Mutations in a nanobody designed against a Streptomyces RusA endonuclease

The target was a RusA family crossover junction endodeoxyribonuclease from Streptomyces.

Target sequence: MGTSIDIQRLITDGGYRPCPSCPAVLRPTTTRCPHCRTTLPVASADATPQKKTTRPRLATVTEAALGSLQNLPERRLTFTVIGTPVTQGSVEVPAPGVVKYSRELREWRRQINAAAQKVCGTDWEPANCPLVMSAVFTLPRPKSAPKTRAVHAATKPDIDKLIRAVQDALSPADKKAFRVYTEDSRIVGYDIGPHKTYPTPLGTHDWALPEPGVTIAVTPAPSAALRQDIA

Starting nanobody, numbered sequentially along the chain: QVQLQESGGGLVQPGGSLRLSCAASGSISQYPKVGWYRQPPGKQREWVATIYDVDFTKYADSVKGRFAISRDNAKNTVYLQMNDLKPEDTAVYYCNARTFYDDSWGQGTQVTVSS

Modelled complex:
């Protein structure tokens, strides 16, 4: 079966070009696609990649796109952050016409980033491939909630704003800061969650924590199938 | 998936102590929840204790104050210290390690508390 390939990296960094007729990604000098036999236009000098490095193999490019995720068991990064989750939309208005992220949001994002860096280490190469994220948020239980039965966390904060704060924390705007992945657009979907729940034992999710926090996982997305008639 | 091996079970008198060990074949640090369960004779498996990847612990009410779970990520081992043992603690004890994706169980170790 299929190869885990970062097609965008082949094109942007490797000088490869997509076949106009099939899903193959081809070297810039290829004039006839070996997969579907479509004749390709001759690459112009302006279209030739500026990098004159080694010839990347498909498997090698896939491993490079994973960055340091390739070194983790099952290529999965998992970690827990303790603290009250804060939404991405939390802002302060310290003066008329002035809006900034709240101190609580800035600190929450810093905590998420620091927890990830503790697991990843200081030599982490960010992933630049399609990724899937999982997250289960545990929120403080309101005093009005029943004392003896589980109920869903069906009030604010909104789940989409909670997951957005996590995504941004792991690829912060400061390019010098630690990041798990190169940019949050690499997240193509979610697997487990995102969910919000109250703490165990009266939470509504198997991954509810005993206190407020979040458990996060980042894994490579399943690769798109690549035609296997390259020989 | 990590493979788990429990050890340290045995026969002990009421009021005695045992320490169970759970050795993992790989990096246990990537498992956010690691815990102990037990299956008393003729009953369903029940939760005993959990330790998280941030050194946060929880215990079943029946064992609070008597049992202590700990983990040593450098040795890929999780422990259950059981003190003041009672006949109702008699069970097969299982180690469990979980991620969102994996649910790994050991083979179990027998603990028998009998005078």
């Amino acid at each position: 079966m299929g190869t885990s390939i970062d097609i965008q990296r082949l094109i942007t960094d490797g000088g490869y070009r997509p076949c106009p007729s099939c899903p193959a990604v081809l070297r810039p000098t290829t004039t006839r696609c070996p997969h579907c036999r479509t004749t390709l236009p001759v690459a112009s000098a302006d279209a030739t990649p500026q990098k004159k490095t080694t010839r990347p193999r498909l498997a090698t490019v896939t491993e490079a796109a994973l960055g340091s995720l390739q070194n983790l068991p099952e290529r999965r990064l998992t970690f827990t952050v303790i603290g009250t989750p804060v939404t991405q939309g939390s802002v302060e208005v310290p003066a008329p016409g002035v809006v900034k992220y709240s101190r609580e949001l800035r600190e929450w994002r810093r905590q998420i980033n620091a927890a990830a860096q503790k697991v990843c280490g200081t030599d982490w190469e960010p992933a630049n491939c399609p990724l899937v994220m999982s997250a289960v948020f545990t929120l403080p239980r309101p005093k009005s909630a029943p004392k003896t039965r589980a109920v869903h966390a069906a009030t604010k904060p909104d789940i989409d704003k909670l997951i957005r704060a996590v995504q941004d924390a792991l690829s912060p705007a400061d390019k010098k800061a630690f990041r798990v992945y190169t940019e949050d657009s690499r997240i193509v979907g979610y697997d487990i969650g995102p969910h919000k729940t109250y703490p165990t034992p009266l939470g509504t999710h198997d991954w509810a924590l005993p206190e407020p926090g979040v458990t996060i996982a980042v894994t490579p997305a399943p690769s798109a199938a690549l035609r296997q008639d390259i020989a | 998936q990590v493979q788990l091996q429990e050890s340290g079970g045995g026969l002990v008198q009421p009021g005695g102590s045992l320490r169970l060990s759970c050795a993992a074949s790989g990096s246990i640090s990537q498992y956010p929840k690691v815990g102990w369960y037990r299956q008393p004779p003729g009953k369903q498996r029940e939760w005993v204790a959990t330790i998280y990847d941030v050194d946060f612990t929880k215990y079943a009410d029946s064992v609070k104050g008597r049992f202590a779970i700990s983990r040593d990520n450098a040795k890929n081992t999780v422990y259950l210290q059981m003190n003041d043992l009672k006949p109702e603690d008699t069970a097969v004890y299982y180690c469990n390690a979980r991620t969102f994706y994996d649910d790994s169980w050991g083979q179990g170790t027998q603990v028998t508390v009998s005078s």

All structures and binding outcomes here were computed predictions, with no experiments behind them.

The first variant carried F100V in the binder's CDR3, which was predicted to weaken binding greatly relative to the starting design, the initial reference. F100 had rested against a largely hydrophobic target surface that included V136, I216 and A217 on strands and I192 and W207 in loops. With valine, no reliable binding pose was found. Valine is also hydrophobic, but it was probably too short to cover the surface as the phenyl ring had.

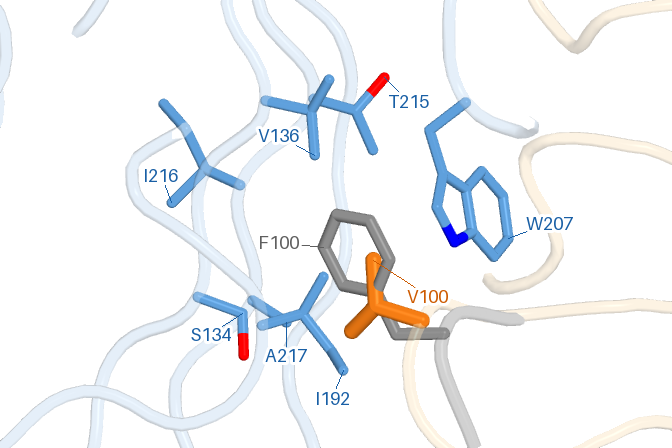
F100V is shown with the old side chain in gray, the new one in orange, and target residues including V136, I192 and W207 in blue. In every panel, a dashed line is a polar contact in that particular model; the text follows the consensus of the predictions, so the two can differ.

The variant combining P32S in CDR1 with D53S in CDR2 was modelled as a far weaker binder than the reference. The binder's P32 had lain against target T78 and W207, while D53 had hydrogen bonded to both the backbone and side chain of target T80. The double mutant could not be placed with confidence. Losing either the rigid proline ring or the carboxylate could have been responsible.

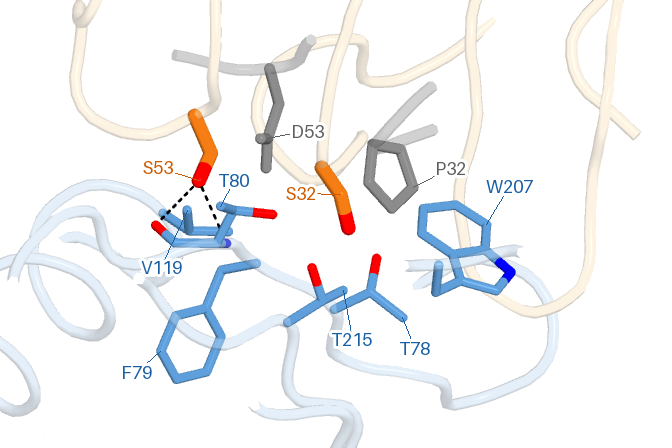
P32S and D53S are shown near target T78, T80 and W207.

With P32G, D53E and R98N, the predicted grip on the target loosened sharply. Glycine removed the ring that had met target T78 and W207, glutamate lengthened the acid facing target T80, and asparagine removed the charge through which R98 in CDR3 had formed a salt bridge with target D206. No dependable pose emerged, and the effects could not be separated.

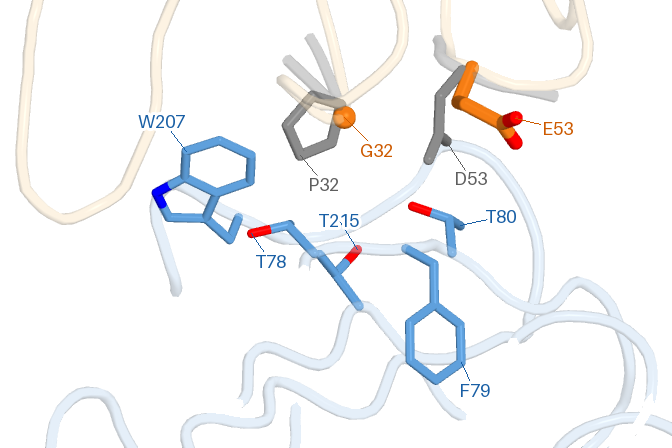
D53E and P32G are overlaid on the earlier design's pose, beside target T78, T80 and W207.

Together, V54H, R98W and Y101L were expected to weaken binding severely. In the reference, the binder's V54 in CDR2 touched target T80 and I82, and R98 paired with target D206. Y101 in CDR3 lay against target R76, D191 and T219 and hydrogen bonded to S134. The variant had no convincing pose. Tryptophan could not supply the salt bridge, nor leucine a side-chain hydrogen bond, and histidine may have suited the valine's site poorly.

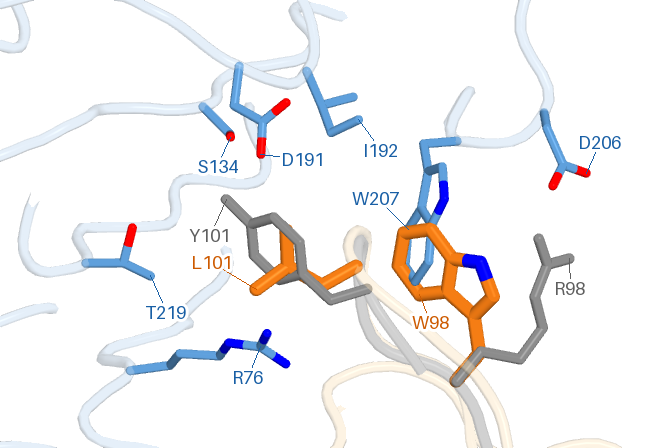
Y101L and R98W are overlaid on the earlier design's pose, with target R76, S134, D191, D206 and W207.

The K33R, R98S and D103K variant was predicted to be a stronger binder and became the reference. In CDR1, R33 kept the lysine's hydrogen bond to the backbone of target D206 and its contact with W207, and added a salt bridge to D206. In CDR3, S98 gave up its own bridge to that aspartate but still touched target W207, while K103 just grazed D206. The salt bridge thus moved between binder loops. Replacing an acid near D206 may also have helped, though no mutation was tested alone.

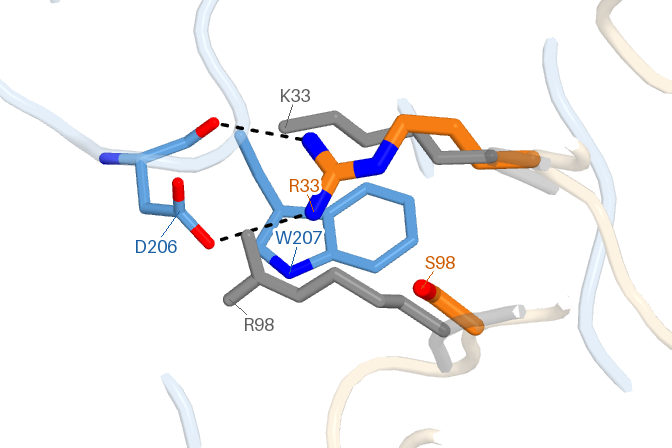
K33R and R98S are shown with target D206 and W207.

The modelled grip of the Q30R variant loosened. This CDR1 position touched target P73 as either glutamine or arginine, so the added charge found no salt bridge. Elsewhere, binder D55 and K58 gained bridges to target K118 and E211, respectively, and binder Y52 reached target T80. Meanwhile, binder V54 lost target I82 and binder D102 lost its bridge to target R76. This mixture did not clearly explain the decline.

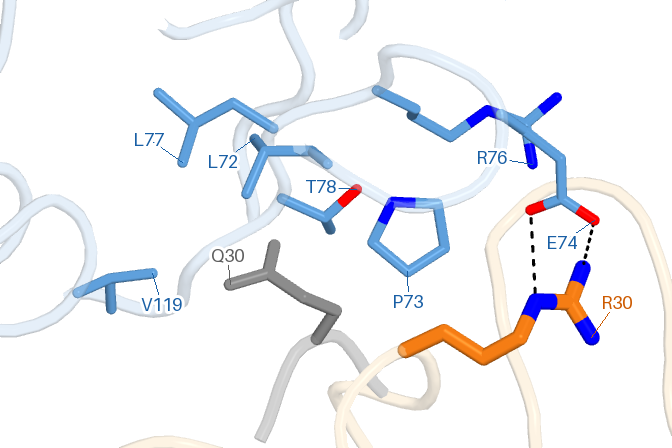
Q30R is shown among target residues including P73, E74 and R76.

Pairing Q30E with F56G was predicted to weaken binding. The binder's E30 exchanged contact with target P73 for a salt bridge to R75. In CDR2, F56 had rested on target I82, P210 and E211, whereas glycine made no lasting contact. The lost packing plausibly outweighed the new charge pair.

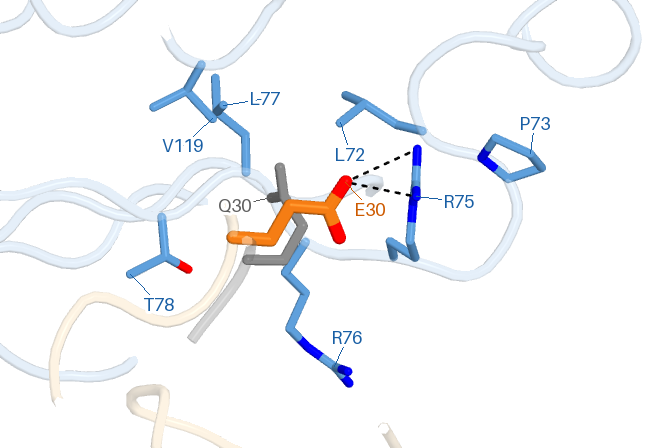
Q30E is shown with target residues including P73, R75 and R76.

The R33L, F56Y and K58M variant was computed to be a weaker binder than the reference. The binder's L33 still touched target W207 but lost both the hydrogen bond and the salt bridge to D206. In CDR2, Y56 hydrogen bonded to target E211 but left I82 and P210, and M58 kept target P210 while losing the lysine's hydrogen bond to the T200 backbone. Losing the hold on D206 was a likely cost, though the CDR2 mutations could have contributed.

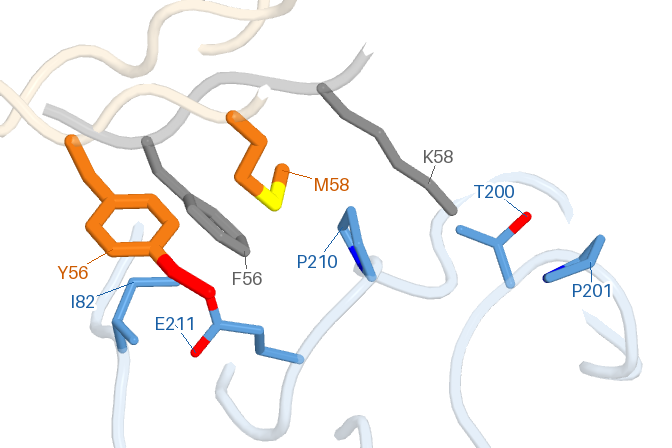
F56Y and K58M are shown near target I82, T200, P210 and E211.

When R33L was combined with Y101S, the predicted grip loosened greatly, and the nanobody had no trustworthy placement. Leucine again removed the charge facing target D206. Serine kept a hydroxyl at binder position 101, but lacked the ring that had met target R76 and T219 and probably could not reach S134. The previous variant had kept a pose despite R33L, which suggested that the tyrosine mattered.

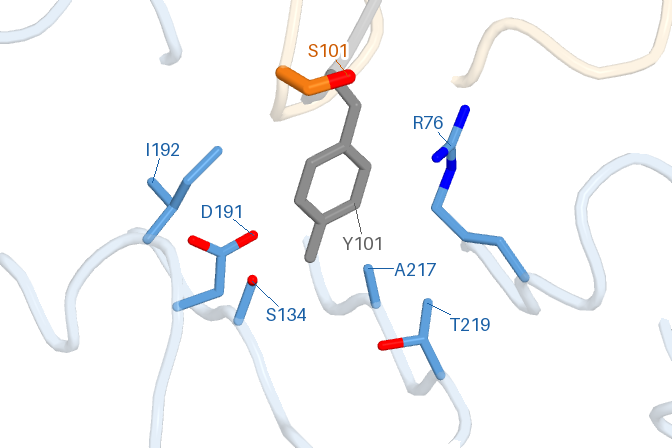
Y101S is shown with target R76, S134, D191 and T219.

R33S, S98A and F100L were together expected to weaken binding by a wide margin. All the replaced binder residues had touched target W207, and R33 had also held D206. No credible pose remained. Leucine kept position 100 hydrophobic but lacked a flat aromatic face, which may have compounded the loss of the arginine.

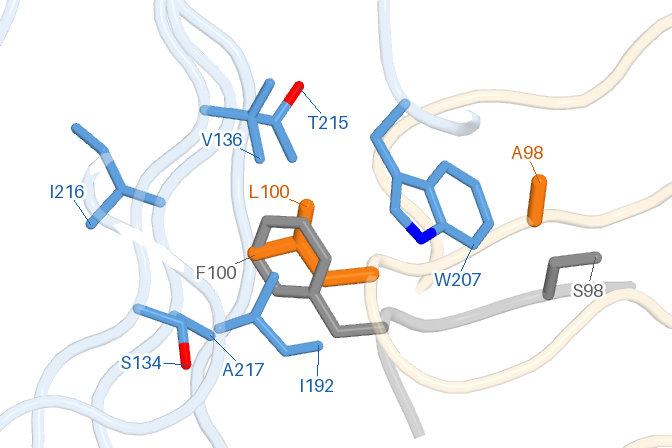
F100L and S98A are shown beside target V136, I192, W207 and A217.

The P32E variant was predicted to be a much weaker binder than the reference. This mutation alone left the nanobody without a reliable pose. The compact proline had fitted against target T78 and W207 and may also have held CDR1 in shape. A flexible, charged glutamate was probably ill suited to either role.

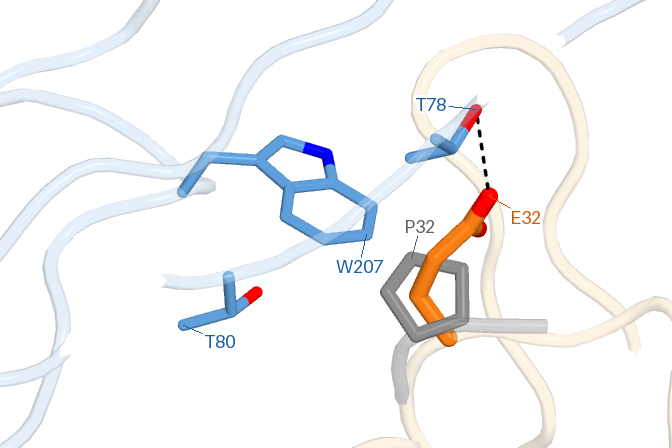
P32E is shown next to target T78, T80 and W207.

The computed grip of the P32D, T99I and Y101W variant loosened drastically. It again put an acid in place of the binder's proline, and no pose could be trusted. T99 in CDR3 had only brushed target R76 and W207. Tryptophan kept binder position 101 aromatic, but was bulkier and had no hydroxyl to offer target S134. Given the P32E result, the proline mutation might have sufficed, so little could be concluded about the others.

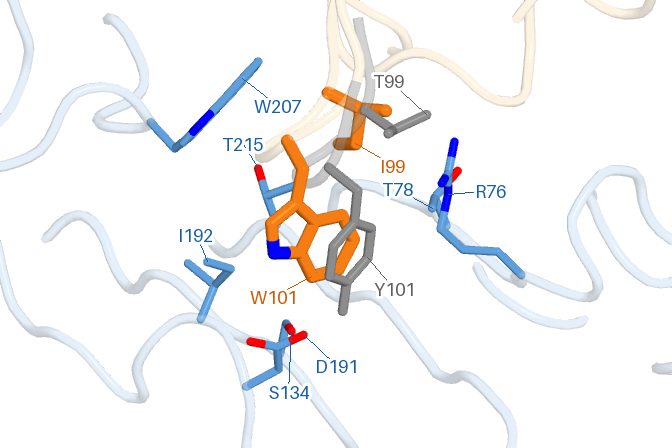
Y101W and T99I are shown with target R76, S134, D191 and W207.

V54N with F100R was predicted to weaken binding greatly. Asparagine put a polar group where the binder's valine had touched target I82, and arginine brought a charge to the hydrophobic surface around target V136, I192 and W207. The complex could not be modelled with confidence. The cost of burying that charge was a plausible cause, although it was not isolated.

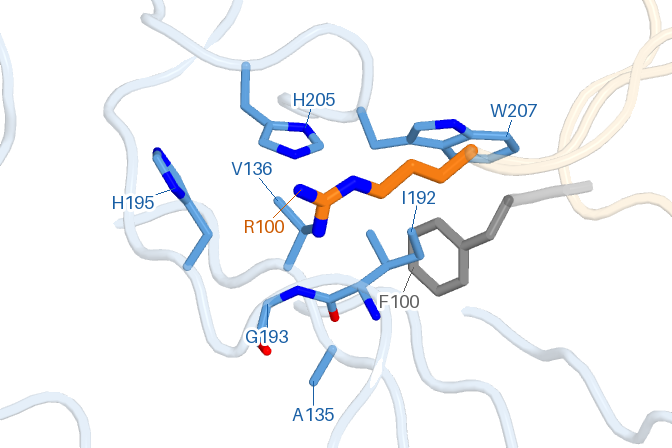
F100R is overlaid on the earlier design's pose, among target V136, I192, H205 and W207.

The F56I variant was modelled as a stronger binder and was carried forward as the reference. Isoleucine met the same target residues as phenylalanine, I82, P210 and E211, so the contacts did not explain the gain. The result suggested that packing at this CDR2 position did not require an aromatic ring.

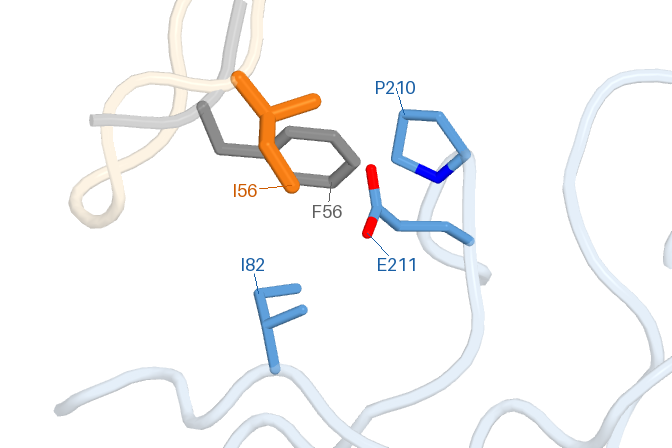
F56I is shown against target I82, P210 and E211.

With R33H, T99N and F100Y, the expected grip became far looser, and no dependable pose was found. Histidine is shorter than arginine and mostly uncharged, making it an unlikely salt bridge partner for target D206. Tyrosine kept the ring at binder position 100 but added a hydroxyl at a mostly nonpolar site. Either could have hurt, as could the mutation of the binder's lightly engaged T99.

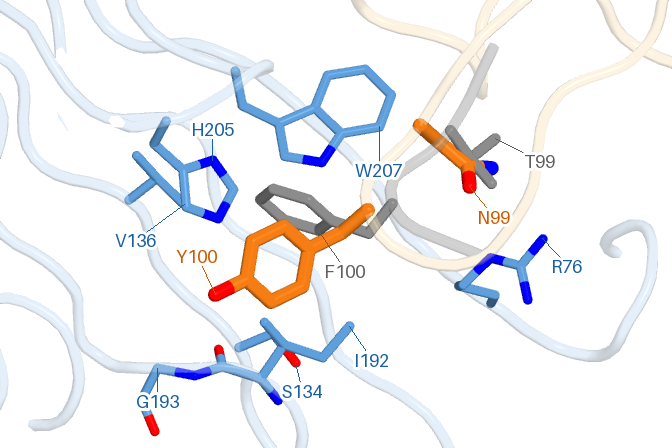
F100Y and T99N are shown with target R76, V136, I192 and W207.

Y52G and I56L, both in CDR2, were predicted to weaken binding sharply. The binder's Y52 had lain against L209 and P210 in a target loop, with I56 also touching P210. The variant could not be placed reliably. Removing the whole tyrosine side chain seemed a likelier cause than exchanging isoleucine for leucine, but neither was tested separately.

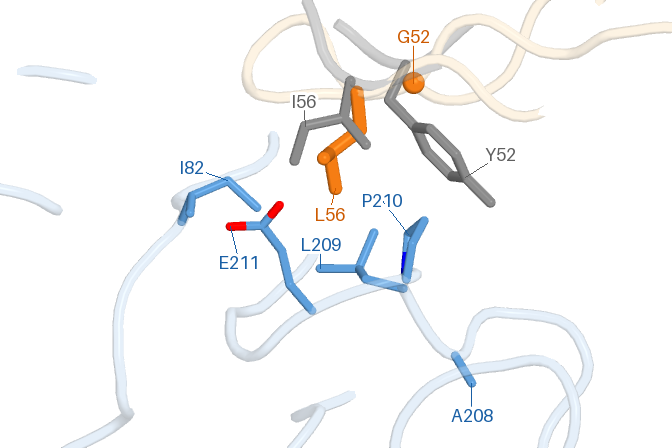
I56L and Y52G are overlaid on the earlier design's pose, near target I82, L209, P210 and E211.

The I56Y and K58Y variant was predicted to be a stronger binder and became the reference. The binder's Y56 lay on target T80 and I82, leaving P210 and E211 to binder Y58, which also hydrogen bonded to E211. This division of the surface might explain why Y56 fared better here than alongside M58, although that earlier variant also lacked R33. Elsewhere, binder Y52 gained contact with target T80, Y101 a hydrogen bond to target D191, and K103 a salt bridge to target D206. Binder Q1 lost a backbone hydrogen bond to target E74, D53 its bond to the side chain of target T80, and V54 its contact with that threonine.

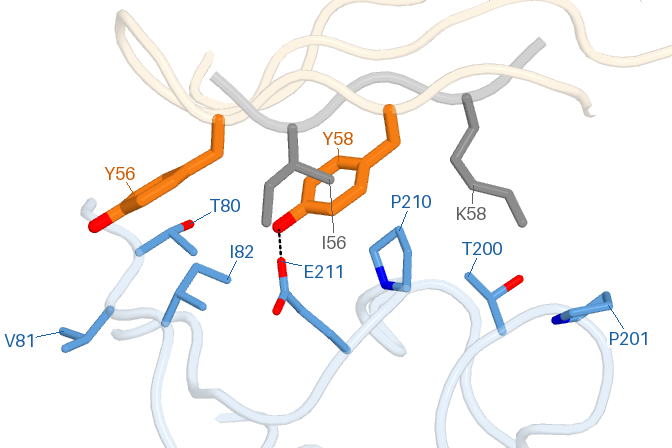
I56Y and K58Y are shown with target T80, I82, P210 and E211.

This variant was the best overall, carrying K33R, F56Y, K58Y, R98S and D103K relative to the start. Its interface was modelled with confidence, and its predicted binding was far better than that of the starting nanobody.

Final sequence: QVQLQESGGGLVQPGGSLRLSCAASGSISQYPRVGWYRQPPGKQREWVATIYDVDYTYYADSVKGRFAISRDNAKNTVYLQMNDLKPEDTAVYYCNASTFYDKSWGQGTQVTVSS

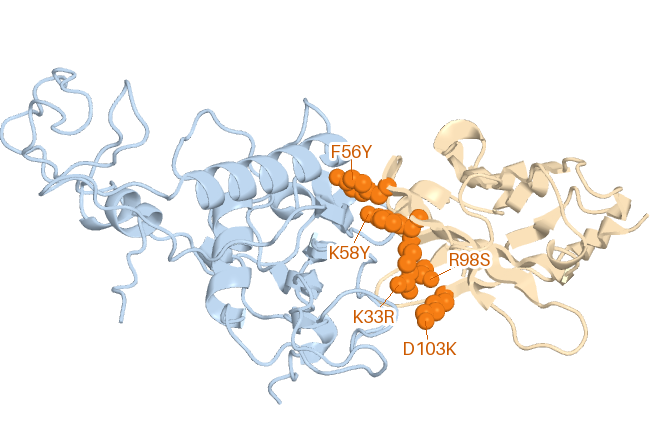
The whole final complex is shown with the target in pale blue, the binder in pale orange, and side chains that differ from the start as orange spheres.

Overall, the predictions favored a binder that surrounded target W207 and covered the neighboring strands. They favored phenylalanine at binder position 100 for the hydrophobic surface around target V136, I192 and A217, and proline at 32 against target T78 and W207. Single mutations supported both choices. Evidence from combined mutations pointed to tyrosine at 101 for packing and hydrogen bonds to target S134 and D191, and to positive charge facing target D206, supplied by R33 and K103. With those in place, serine sufficed at binder position 98.

In CDR2, the predictions favored substantial side chains spanning the target's T80 to I82 strand and its L209 to E211 loop. The best arrangement had tyrosines at binder positions 52, 56 and 58, with D53 bonded to the backbone of target T80 and D55 paired with target K118. The changes to avoid, many seen only in combination, were smaller or more polar residues at binder position 100, replacement of the proline at 32 or the tyrosine at 101, loss of charge at 33, glycine at 52 or 56, and arginine at 30. New salt bridges did not by themselves ensure better predicted binding.